# Design review of a minibinder for a bacterial ACT domain-containing protein

A lone tyrosine stood out among the largely aliphatic side chains at the binding site of the target, a bacterial ACT domain-containing protein. The site offered an open strand edge, a helical face beside it and a hydrophobic surface around the tyrosine.

Target sequence: MRDLAIHVTHRPGEIARVATALGRKDVNIKSIAGMGMNTQGIIRIIPDDIEAARSALQDANIRFEESELATALLENKAGELAEVASKLMNVNVNIHAIYVIGLDGELVEVAMAVDDIKKAKKALE

Starting 86-residue binder: DDDDELDDDFSDIHKAIFRLFAALLQESEDGEFFVISPYEKGGKEKVVLSFVDPDDPDEFEFKELTEEEFLDLAAEYAEAEDEDDQ

All structures and binding effects described here were computed, and none was measured. Residues belong to the binder unless labelled as the target's. Each mutant was built on the baseline, the best design up to that point.

1. The first mutant combined p.Ala22Val, p.Gln26Arg and p.Asp58Glu. In the first helix, Ala22 touched target Ile15 and Gln26 target Pro12, while loop residue Asp58 grazed target Ala82. Per the model, these replacements probably left recognition intact, and the baseline stayed. Val22 kept its contact, Arg26 loosened and Glu58 drew closer, so small effects may have cancelled.

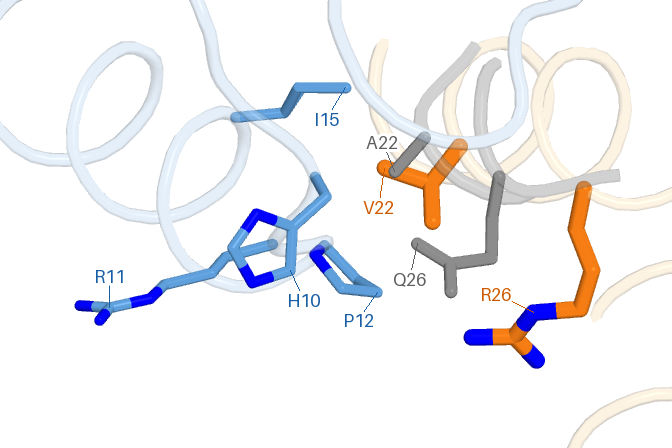
Binder p.Ala22Val and p.Gln26Arg near target Pro12 and Ile15, with old side chains gray, new ones orange and target residues blue. These views use one predicted model apiece and draw its polar contacts as dashes; only those that persist from model to model count as bonds in the text.

2. Next came p.Asp9His, p.Ile36His and p.Pro57Tyr. Asp9 brushed target Gly23 and Asp26, Ile36 paired its backbone with target Ile32, and Pro57 rested on target Leu81, Ala82 and Ala85. This mutant was predicted to perform far worse than the baseline and was dropped. It could not be placed reliably on the target, leaving the cause unresolved.

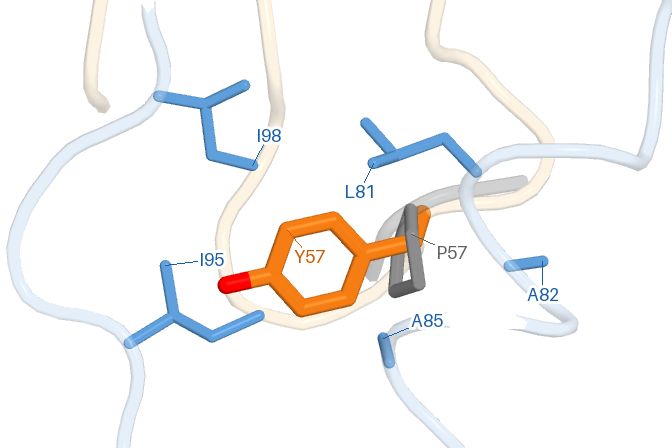
Binder p.Pro57Tyr near target Leu81, Ala82 and Ala85.

3. The replacements p.Asp9Glu, p.Phe21Lys and p.Phe34Leu altered peripheral Asp9 and two rings. Helical Phe21 sat among target Ile15, Ile32, Ala33, Gly34 and Ile43, and strand residue Phe34 paired with target Gly34. Predicted affinity fell sharply, and the mutant was discarded. No dependable complex emerged. Burying lysine's charge in a hydrophobic pocket was a plausible cause, though not isolated.

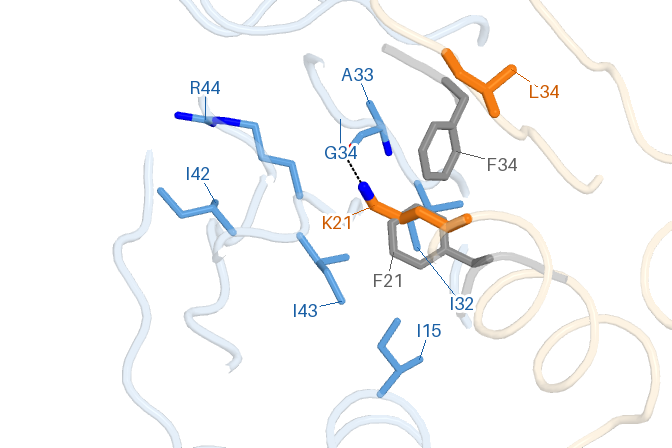
Binder p.Phe21Lys and p.Phe34Leu near target Ile15, Ile32, Gly34 and Ile43.

4. Two strand positions changed with p.Tyr39Trp and p.Phe62Ile. Tyr39 touched target Leu103, and Phe62 touched target Asn76, Leu103 and Val108. The modelled hold on the target was weaker, so neither was kept. Trp39 spread across target Val100 through Leu103, Ile62 met only target Val100, and Glu32 lost its backbone bond to target Gly36. The bulky indole may have shifted the sheet.

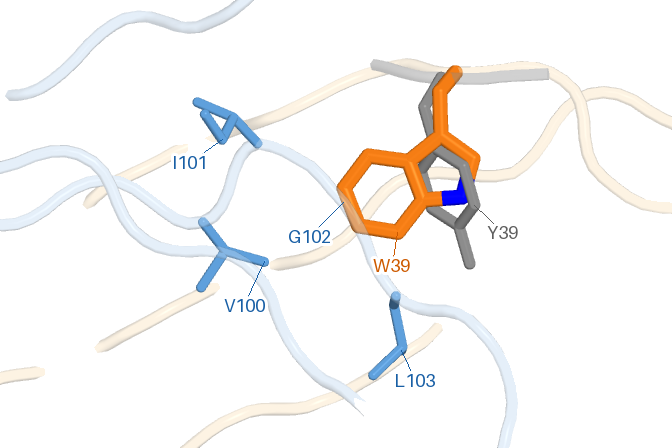
Binder p.Tyr39Trp near target Val100 through Leu103.

5. This mutant carried p.Phe21Arg, p.Ala22Leu and p.Phe60Leu. Phe21 and Ala22 shared target Ile15, while loop residue Phe60 covered target Leu81 and Val100. Predicted recognition was far poorer than in the baseline, which stood. No trustworthy contacts were available, but a second positive charge at position 21 reinforced the suspicion that its pocket disfavored one.

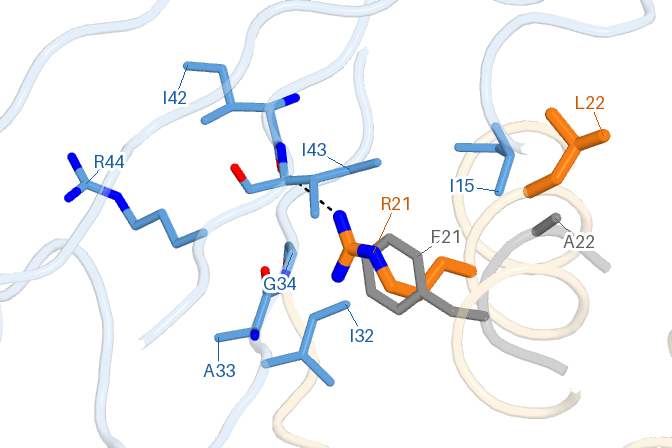
Binder p.Phe21Arg and p.Ala22Leu near target Ile15, Ile32 and Ile43.

6. With p.Asp8Leu, p.Phe60Trp and p.Glu64Gln, Phe60 changed alongside Asp8, which had no stable contact, and Glu64, which touched target Leu103. Here the replacements lowered predicted binding and were dropped. Trp60 added target Val108 and Val110, Gln64 kept its contact and Leu8 stayed free. The broader packing did not explain the decline.

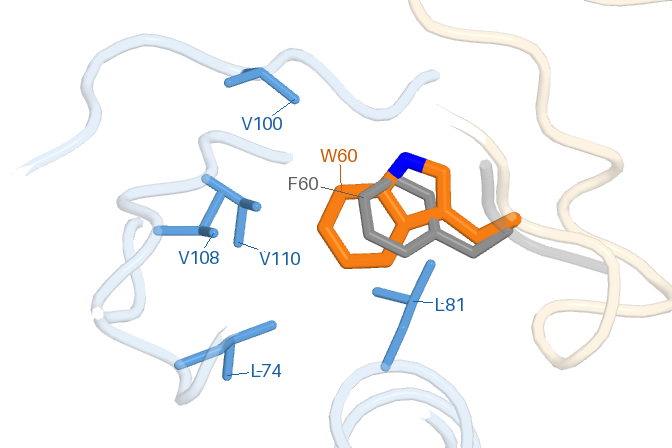
Binder p.Phe60Trp near target Leu81, Val100, Val108 and Val110.

7. The next set was p.Asp8Ser, p.Gln26Trp and p.Pro57Met. Asp8 was unengaged, Gln26 lay on target Pro12, and Pro57 on the helix around target Ala82. Per the model, recognition probably remained about the same, and the baseline stayed. Trp26 reached target Val8 through His10 and Thr39 through Gly41, and Met57 met target Ala85, Ile95 and Ile98. Losses elsewhere, including Glu32's backbone bond, may have offset these gains.

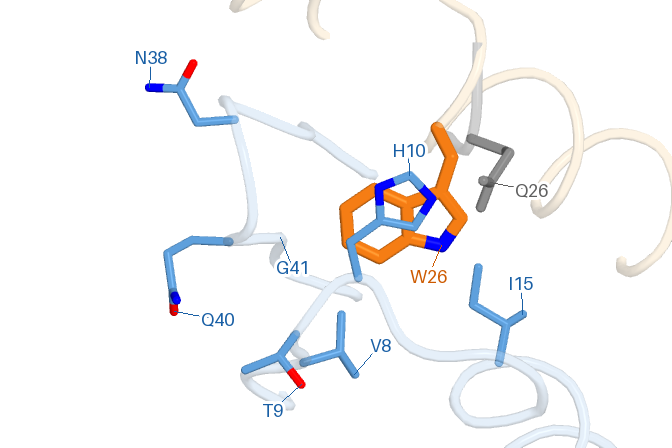
Binder p.Gln26Trp near target Val8, Thr9, His10 and Gln40.

8. This mutant joined p.Asp9Gly, p.Ile36Val and p.Tyr39Leu. Asp9 skimmed target Gly23 and Asp26, Ile36 paired with target Ile32, and Tyr39 touched target Leu103. It performed worse than the baseline in the prediction and was set aside. Val36 retained the pairing and Leu39 added target Ile101 and Gly102, but Phe21 lost target Ile15. No single cause was evident.

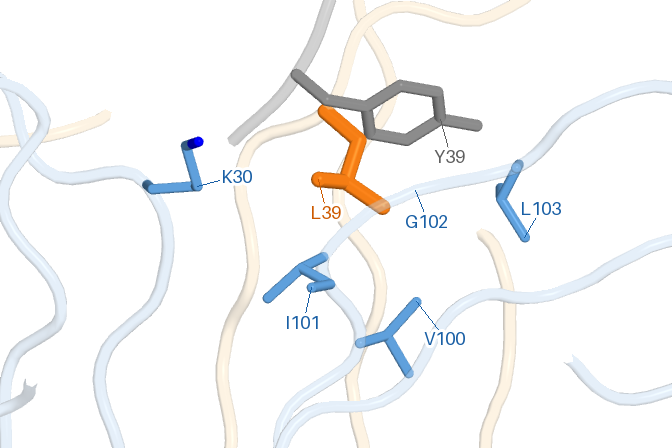
Binder p.Tyr39Leu near target Ile101, Gly102 and Leu103.

9. Then came p.His14Gln, p.Ile17Met and p.Tyr39Phe. In the first helix, His14 touched target Asn28 and Ile17 scarcely reached target Ile29 and Ile32; Tyr39 lay on target Leu103. Predicted affinity rose, and all three entered the baseline. Gln14 hydrogen-bonded to the backbone of target Ile29, Met17 settled against both isoleucines, and Phe39 covered target Gly102 and Leu103. The new bond and methionine's flexible reach may both have helped.

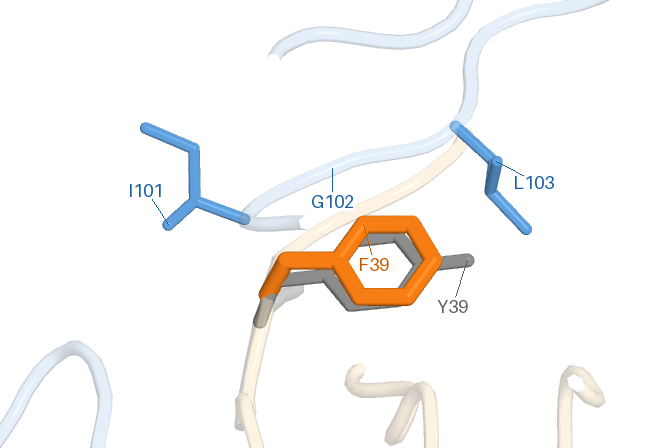
Binder p.Tyr39Phe near target Gly102 and Leu103.

10. The following replacements were p.Val35Ser, p.Pro54Met and p.Leu73Tyr. Strand residue Val35 touched target Ala33 and Tyr99, while the others had no stable contact in this baseline. The modelled hold was stronger, and all three were carried forward. Ser35 hydrogen-bonded to the backbone of target Val100, Met54 made only glancing contacts and Tyr73 no lasting ones. A small hydroxyl satisfying a backbone polar group seemed the likeliest reason, though it was not tested alone.

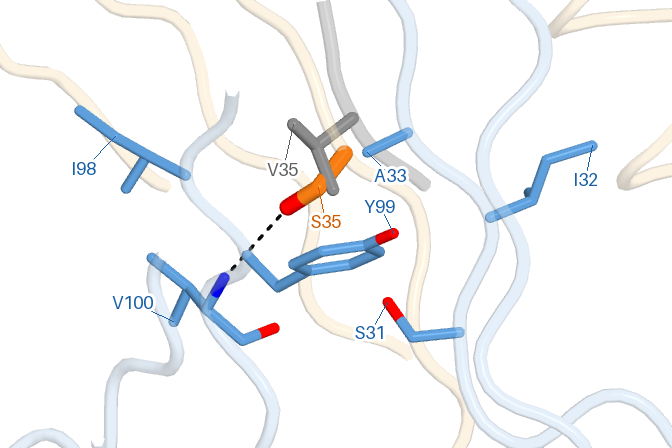
Binder p.Val35Ser near target Ala33, Tyr99 and Val100.

11. This mutant carried p.Gln14Trp, p.Glu32Arg and p.Phe34Tyr. Gln14 hydrogen-bonded to target Asn28 and Ile29, Glu32 grazed target Gly34 through Gly36, and Phe34 paired with target Gly34. Predicted recognition roughly equalled that of the baseline, which was retained. Trp14 lay along the target helix and bonded to the backbone of target Ala19, apparently trading one useful anchor for another. Arg32 and Tyr34 both made backbone bonds to the target.

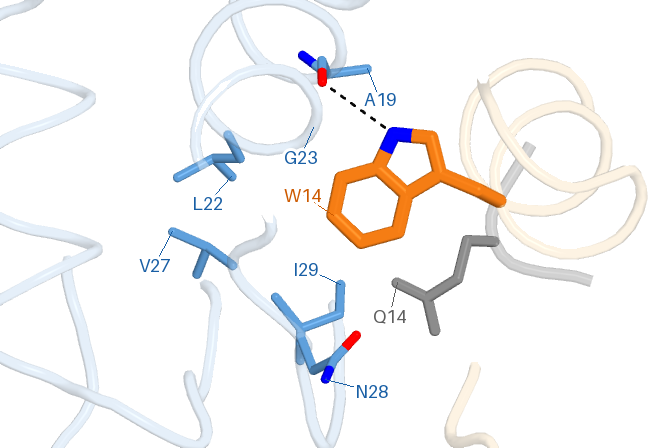
Binder p.Gln14Trp near target Ala19, Leu22, Gly23 and Ile29.

12. Next were p.Phe21Leu, p.Phe33Tyr and p.Ile36Leu. Phe21 filled its pocket, Phe33 touched target Met35, His96 and Ala97, and Ile36 paired with target Ile32. Here the replacements lowered computed binding and were rejected. Leu21 reached only target Ile32 and Ile43, Tyr33 lost target His96, and Leu36 kept its contacts. An underfilled pocket was one plausible cause.

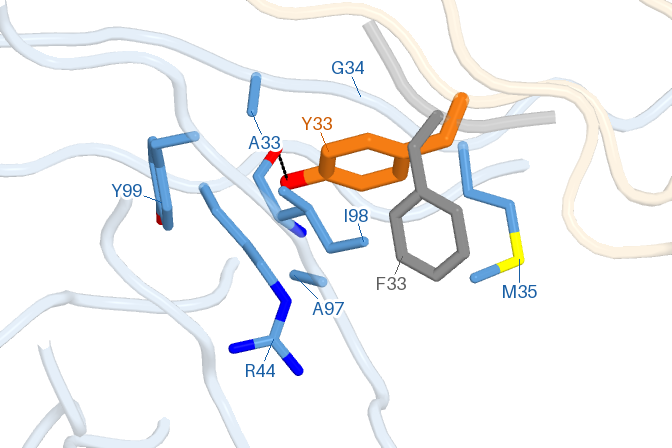
Binder p.Phe33Tyr near target Met35 and Ala97.

13. The set p.Asp30Glu, p.Phe60His and p.Phe62Ile followed. Asp30 bonded to the backbone of target Asn38, and the two rings covered the patch around target Leu81, Val100 and Leu103. Per the model, recognition probably stayed intact, and the baseline was unchanged. Glu30 lost the bond and His60 kept only target Leu81, but Ile62 met target Val100, Leu103 and Val108, perhaps compensating.

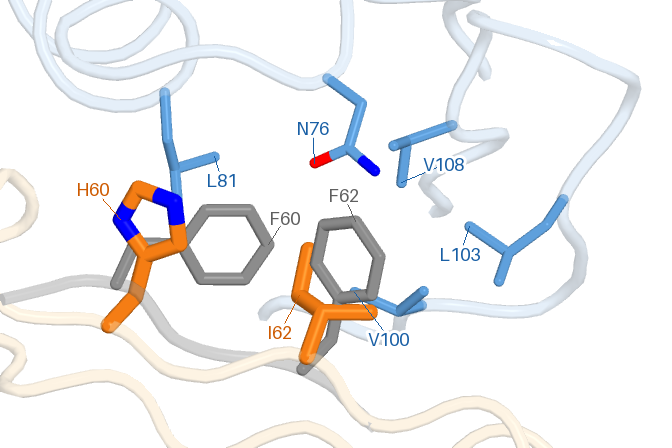
Binder p.Phe62Ile and p.Phe60His near target Leu81, Val100, Leu103 and Val108.

14. The pair p.Glu5Met and p.Phe21His changed an unengaged loop residue and the ring beside target Ile15 and Ile32. The mutant was predicted to perform on par with the baseline and was not adopted. Met5 stayed free, while His21 touched target Ile32, Ala33 and Ile43 and bonded to that alanine's backbone. A flat, probably neutral ring with a hydrogen bond could evidently stand in for phenylalanine.

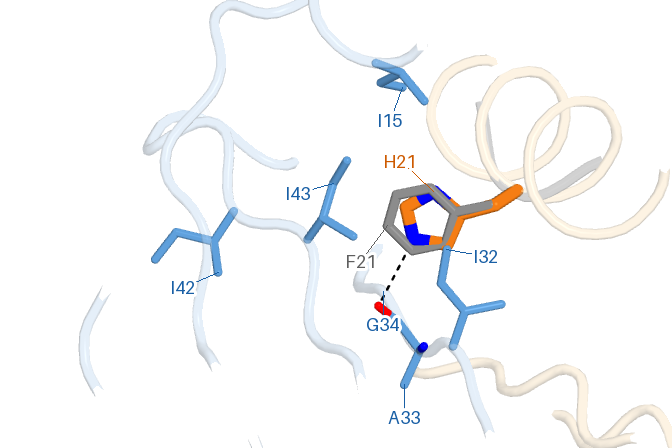
Binder p.Phe21His near target Ile32, Ala33 and Ile43.

15. This mutant combined p.Phe10Leu and p.Pro38Leu. Loop residue Phe10 rested on target Ala19, Leu22 and Gly23, and strand residue Pro38 brushed target Ile29 and Lys30. Predicted affinity rose, and both joined the baseline. Leu10 gave up target Leu22, while Leu38 formed a backbone bond with target Lys30. Proline lacks an amide hydrogen and restricts the backbone, so its removal plausibly helped by extending the strand pairing, although the two effects were not separated.

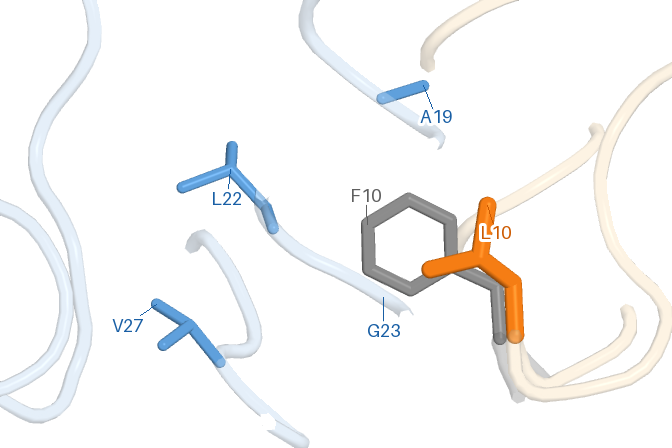
Binder p.Phe10Leu near target Ala19, Leu22 and Gly23.

16. Another mutant carried p.Ala22Glu, p.Glu32Tyr and p.Phe34Leu. Ala22 touched target Ile15, while Glu32 and Phe34 paired with target Gly36 and Gly34, respectively. The modelled hold was essentially unchanged, and the baseline stayed. Leu34 lost the ring's packing, but both backbone bonds survived, suggesting that the main chain mattered most there.

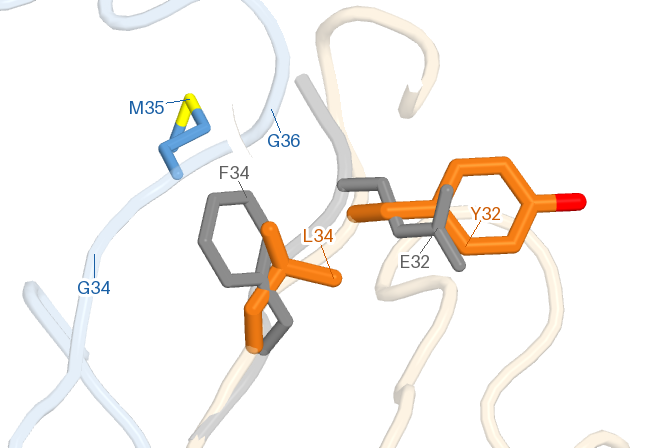
Binder p.Phe34Leu and p.Glu32Tyr near target Gly34, Met35 and Gly36.

The best design was mutant 15, which had a confidently modelled interface and was predicted to bind far better than the start. It carried p.Phe10Leu, p.His14Gln, p.Ile17Met, p.Val35Ser, p.Pro38Leu, p.Tyr39Phe, p.Pro54Met and p.Leu73Tyr.

Final sequence: DDDDELDDDLSDIQKAMFRLFAALLQESEDGEFFSISLFEKGGKEKVVLSFVDMDDPDEFEFKELTEEEFLDYAAEYAEAEDEDDQ

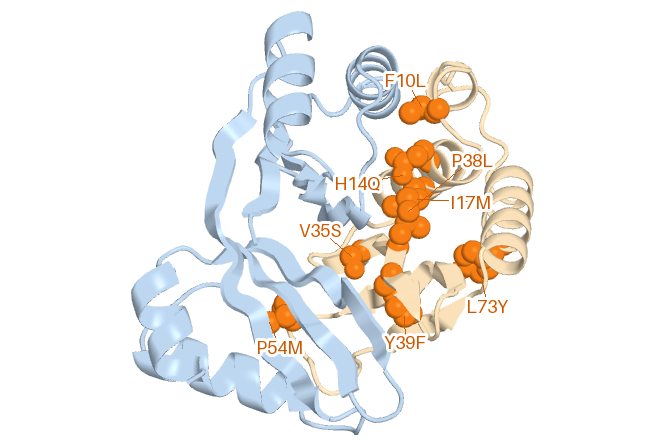
The final complex, with the target pale blue, the binder pale orange and side chains that differ from the start as orange spheres.

The predictions favored extended backbone pairing, with binder positions 32, 34, 36 and 38 bonded to target Gly36, Gly34, Ile32 and Lys30. Side chains could vary at 32 and 34, whereas every mutant replacing Ile36 fared worse, always alongside other changes. The best design directed small hydroxyls at 35 and 37 to the backbone of target Val100 and laid Phe33 against target Met35. Its helix supplied a hydrogen-bonding side chain at 14, hydrophobic ones at 17 and 18, and an uncharged ring at 21. Phe39, Val48, Phe60 and Phe62 covered the surface around target Val100 and Leu103. With the caveat that replacements came in groups, the predictions argued against lysine, arginine or leucine at 21, proline at 38, tryptophan or leucine at 39, and tryptophan at 60.